The target is a CSD domain-containing protein from Lentilactobacillus.

Target sequence: MLYGTIKTYNAKNGFGFIDQDEGDTLFFFKNAFHEEDYRRIQPGAKVSFVVVEGQKGPQAAKGQIVDD

Starting antibody Fv, with heavy (HC) and light (LC) chains each numbered sequentially: VH: QVQLVQSGAEVKKPGASVKVSCKASGYTFTEFDINWMRQAPGQGLEWMGWINPFLRTAKYADKFQGRVTFTLDTSISTAYMELSRLRSDDTAVYYCARELGYQFEFEYWGQGTLVTVSS VL: DVVMTQSPLSLPVTLGQPASISCRSSQSFLNSDGNSNLHWYLQKPGQSPQLLIYKLSNRASGVPDRFSGSGSGTDFTLKISRVEAEDVGVYYCMQVLQKPLTFGQGTKLEIK

All structures and changes in binding described here are predictions, not measurements.

Swapped into the starting design, the first parent sequence, HC Y102→D/LC N37→E is predicted to impair binding. In the parent, HC Y102 lies against target F27, F29 and K56, and LC N37 hydrogen-bonds to target Q55. The variant cannot be placed reliably on the target. A carboxylate probably suits the phenylalanines poorly, but either substitution could be responsible.

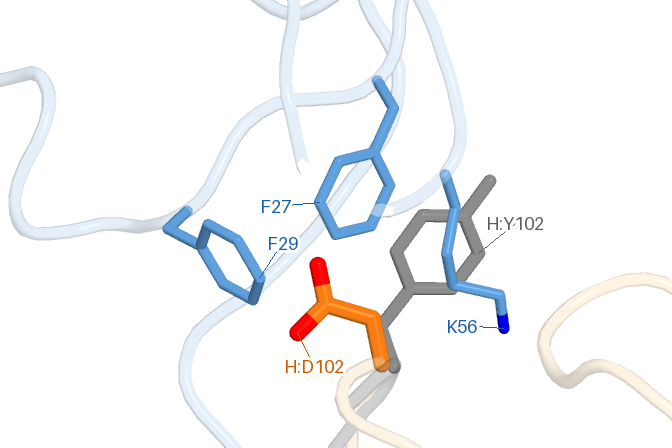
HC Y102→D overlaid on the parent's pose near target F27, F29 and K56, with the old side chain gray, the new orange and target residues blue. Each close-up shows one of several predicted models, with close polar atoms joined by dashes; the text counts only contacts that most of the models share.

Predicted binding after HC Y102→W is worse than that of the parent sequence. Tryptophan keeps the tyrosine's partners, reaches target F17 and adds a backbone hydrogen bond to target K56. These contacts do not explain the loss, a reminder that touching more of the target is no guarantee of improvement.

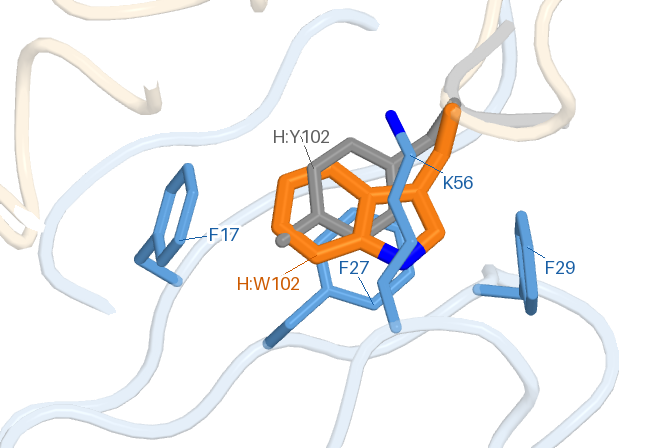
HC Y102→W with target F17, F27, F29 and K56.

Introduced into this binder, HC N52→V/HC Q103→D is a large predicted setback. HC N52 only grazes target F17, while HC Q103 rests on target F29. No dependable complex emerges for the variant. Placing a charge against that ring may be costly, though the substitutions are not tested separately.

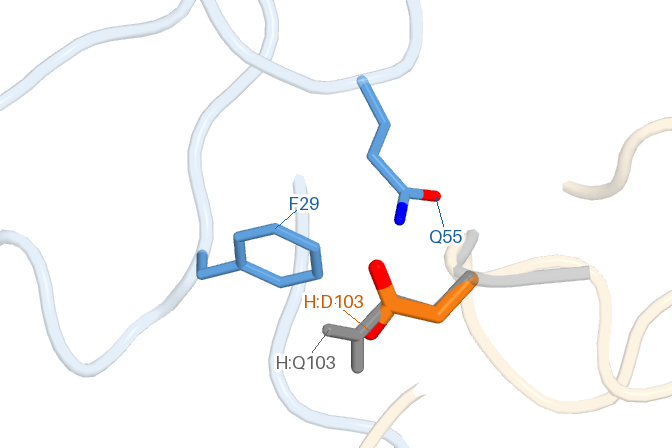
HC Q103→D with target F29 and Q55.

In the computational screen, HC F104→D is predicted to weaken binding sharply. The phenylalanine packs against target Q55 and K56, and with aspartate the binding mode becomes uncertain. An acid near a lysine looks attractive, but it apparently cannot replace the ring's packing surface.

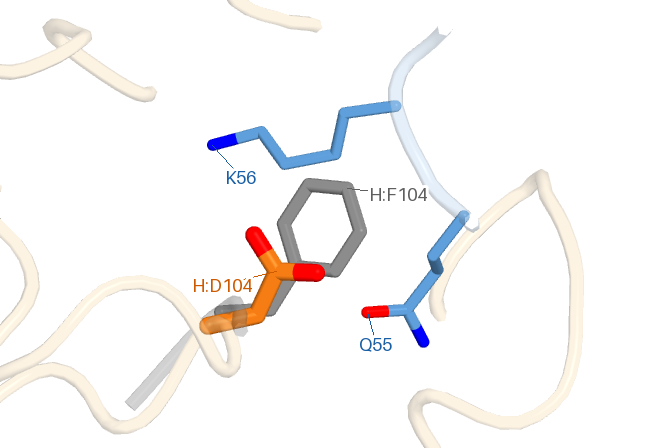
HC F104→D overlaid on the parent's pose, with target Q55 and K56.

After HC W50→E/LC V96→N, the binder is expected to hold the target more loosely than the parent sequence does. HC W50 lies against target K56, and LC V96 makes a backbone hydrogen bond to target Q55. The new contacts are uncertain. Losing an aromatic neighbour of the lysine is a plausible cause, although the LC substitution may contribute.

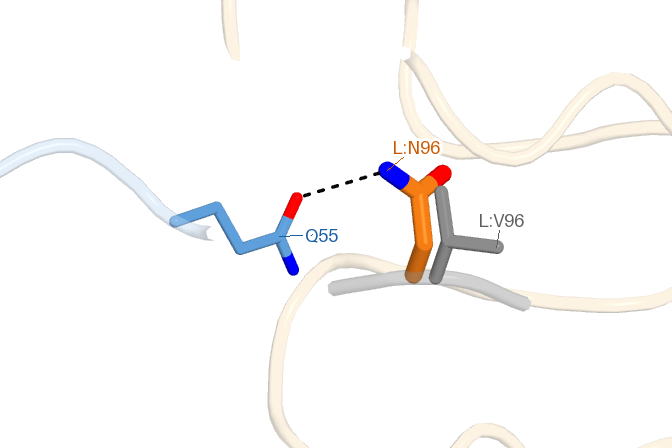
LC V96→N with target Q55.

Swapped into the parent sequence, HC Y102→R/LC V96→L leaves predicted binding essentially unaltered. Arginine keeps contact with target F27, loses F29 and brings a positive charge near K56, while leucine preserves the backbone bond to target Q55. Elsewhere, HC E31 gains a hydrogen bond to target N10 and HC F32 meets target N13. Gains and losses may cancel, and the parent is retained.

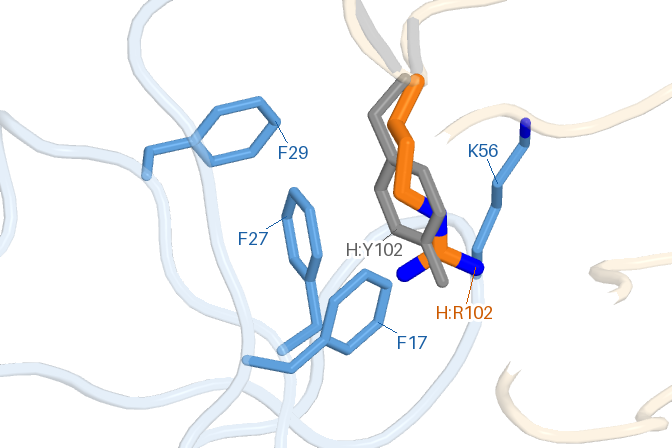
HC Y102→R with target F17, F27, F29 and K56.

Computed binding after HC F104→W falls below that of the parent sequence. The variant has no trustworthy docked structure, but the site beside target Q55 and K56 seems to accommodate a phenyl ring better than the bulkier indole.

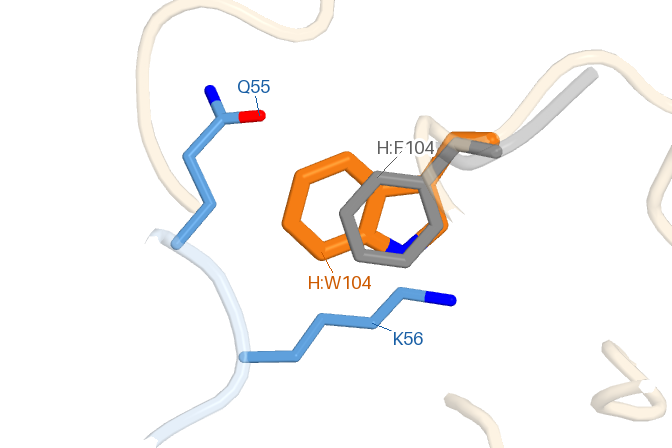
HC F104→W with target Q55 and K56.

Introduced together, HC G101→M/HC F104→W is a setback for modelled binding. HC G101 lightly brushes target F15 and F29, and where the methionine would sit is unresolved. Since the tryptophan is unfavorable alone, the result shows only that methionine fails to rescue it.

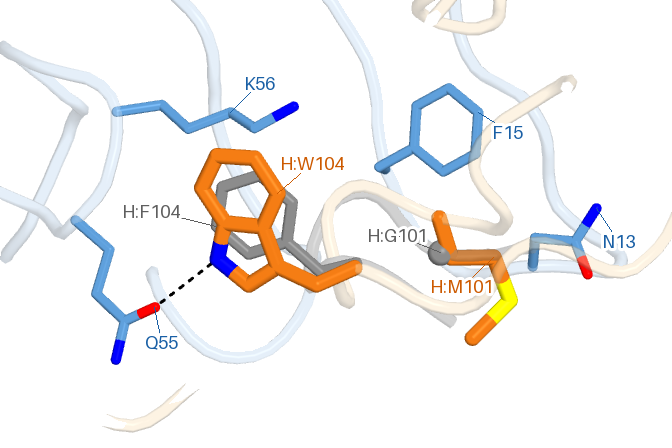
HC G101→M/HC F104→W with target N13, F15, Q55 and K56.

The screen predicts that HC E99→T greatly weakens binding. The glutamate forms a salt bridge with target K56, which a short, neutral threonine cannot reproduce, and no convincing complex is found. This charge pair appears to anchor the interface.

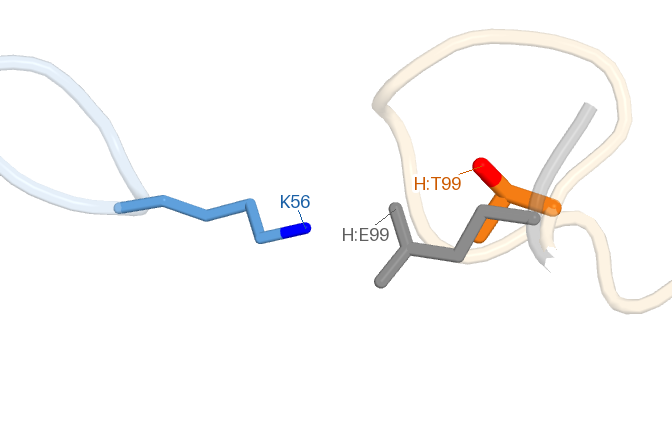
HC E99→T overlaid on the parent's pose, with target K56.

After LC V96→Y, the binder is predicted to hold on about as tightly as the parent sequence, which stays in place. The hydrogen bond to target Q55 survives, presumably because it uses the backbone. HC F104 and LC N37 both lose contact with that glutamine, at no evident net cost.

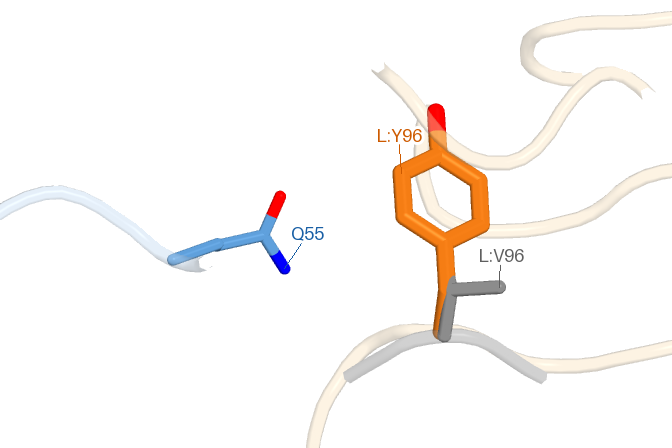
LC V96→Y with target Q55.

Swapped into the parent sequence, HC Y102→M boosts predicted binding. Where tyrosine meets target F27, F29 and K56, methionine lies against target F15 and F27, and HC E31 gains a hydrogen bond to target N10. A flexible, uncharged side chain may fit this aromatic surface better than a rigid ring or a charged group. This variant becomes the parent sequence.

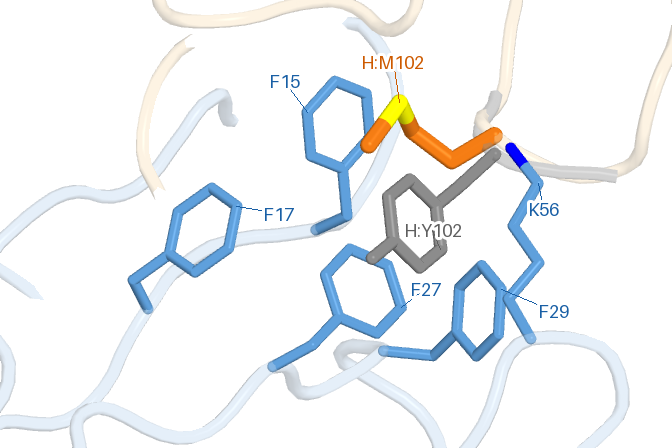
HC Y102→M with target F15, F17, F27, F29 and K56.

Modelled binding after HC F54→Y is better than that of the new parent sequence. The ring still contacts target T8, F17 and T25, though no longer K7. The hydroxyl may suit these partly polar surroundings, but no new hydrogen bond appears to account for the gain. The substitution is carried forward with HC M102.

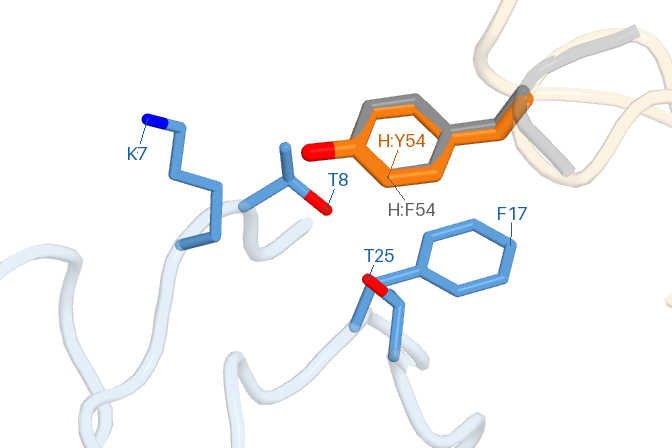
HC F54→Y with target K7, T8, F17 and T25.

Introduced into this parent, HC Y54→F/HC F104→P is a severe setback for predicted binding, and the variant's placement is uncertain. The first substitution undoes the preceding gain, and the second removes the ring beside target Q55 and K56. Proline may also distort the CDR-H3 loop, although its share of the loss is not isolated.

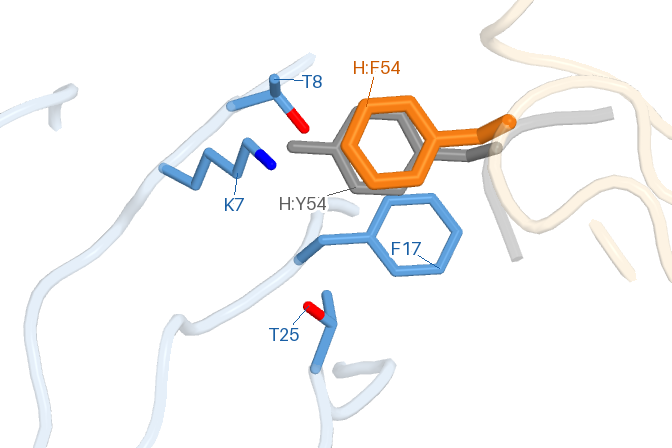
HC Y54→F with target K7, T8, F17 and T25.

In the screen, HC E99→S is predicted to weaken binding drastically. Like threonine, serine cannot form the salt bridge to target K56 and yields no reliable complex. Together, these variants suggest that a small polar residue is no substitute for the glutamate's charge and reach.

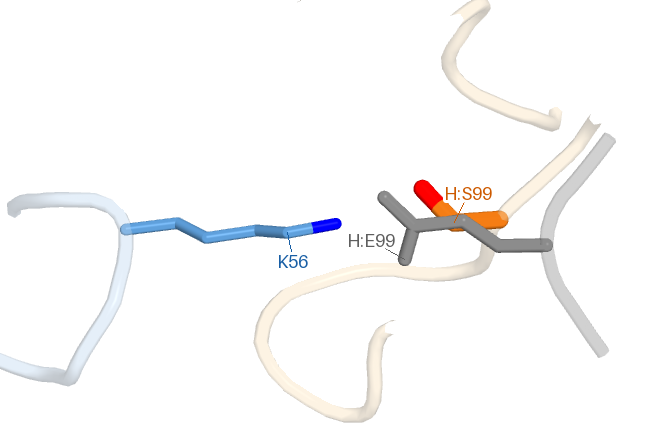
HC E99→S overlaid on the parent's pose, with target K56.

After HC Y54→K/HC G101→A, the binder is expected to grip more loosely than the parent sequence. Lysine retains target F17 and T25 but loses T8, while alanine, like glycine, only skims the target. HC E31 trades its hydrogen bond to target N10 for packing against T8, and HC L100 gains a backbone bond to target N13. The missing ring is a plausible cause, but the effects cannot be separated.

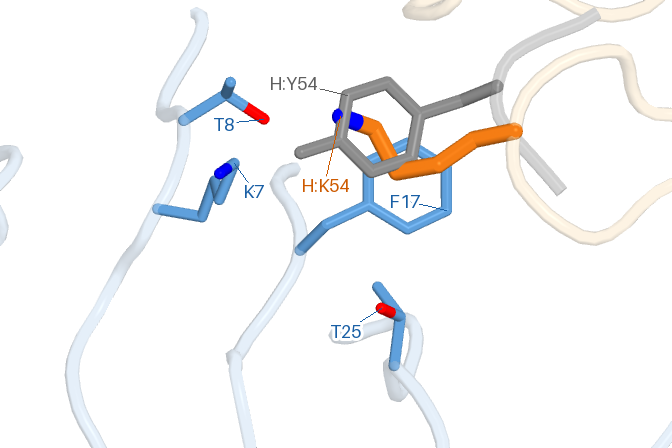
HC Y54→K with target K7, T8, F17 and T25.

Swapped into the parent sequence, HC F32→Y/HC N52→R greatly boosts predicted binding. In CDR-H1, tyrosine keeps the contact with target F15 and adds hydrogen bonds to target N10 and N13. In CDR-H2, arginine extends the asparagine's contact with target F17 to include F27. Its flat, cationic end suits aromatic rings, which may offset its closeness to the like charge of target K56. Neither substitution can be credited alone, and both are carried forward.

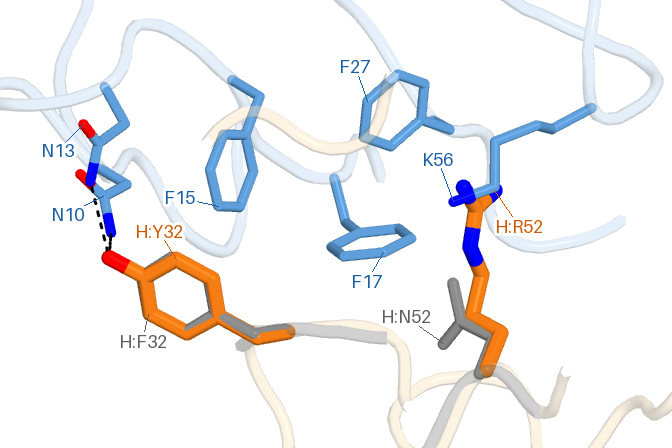
HC F32→Y/HC N52→R with target N10, N13, F15, F17, F27 and K56.

Predicted binding after LC N37→D is on par with that of the parent sequence. The hydrogen bond to target Q55 gives way to a glancing contact, suggesting that this bond contributes little. The parent keeps its asparagine.

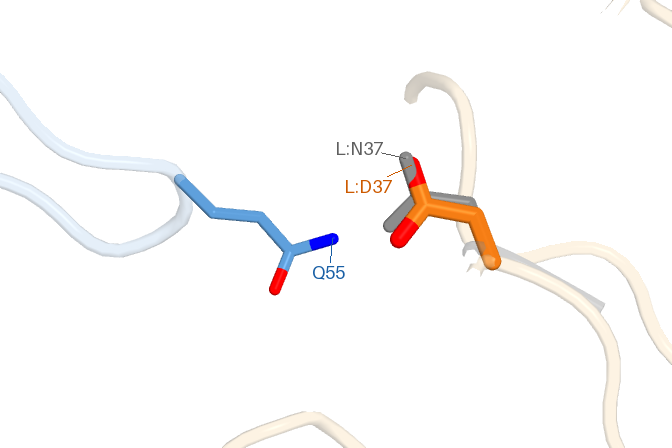
LC N37→D with target Q55.

The best design overall carries HC F32→Y/HC N52→R/HC F54→Y/HC Y102→M and is predicted to bind far better than the starting antibody.

Final sequence: VH: QVQLVQSGAEVKKPGASVKVSCKASGYTFTEYDINWMRQAPGQGLEWMGWIRPYLRTAKYADKFQGRVTFTLDTSISTAYMELSRLRSDDTAVYYCARELGMQFEFEYWGQGTLVTVSS VL: DVVMTQSPLSLPVTLGQPASISCRSSQSFLNSDGNSNLHWYLQKPGQSPQLLIYKLSNRASGVPDRFSGSGSGTDFTLKISRVEAEDVGVYYCMQVLQKPLTFGQGTKLEIK

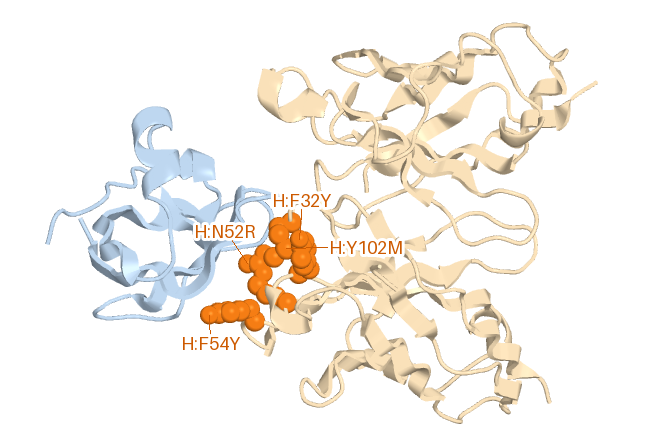
The final complex, with the target pale blue, the binder pale orange and side chains that differ from the start as orange spheres.

Against this target, the predictions favor a binder that surrounds target K56 with both charge and aromatic packing. HC D33 and HC E99 supply salt bridges, while HC W50 and HC F104 supply rings. The neighbouring target Q55 hydrogen-bonds with LC N37, LC V96 and LC K99, and this region seems more tolerant, accepting aspartate at LC 37 or tyrosine at LC 96.

The predicted gains lie along the target's aromatic face of F15, F17, F27 and F29. It favors flexible, nonpolar methionine at HC 102 and tyrosine at HC 54, along with the pairing of a hydrogen-bonding tyrosine at HC 32 and a long arginine at HC 52. HC L55 and HC Q103 complete the packing.

The predictions argue against small neutral residues at HC 99, tryptophan at HC 102 or HC 104, and acids in place of packing residues, most clearly at HC 104, even with a target lysine close by.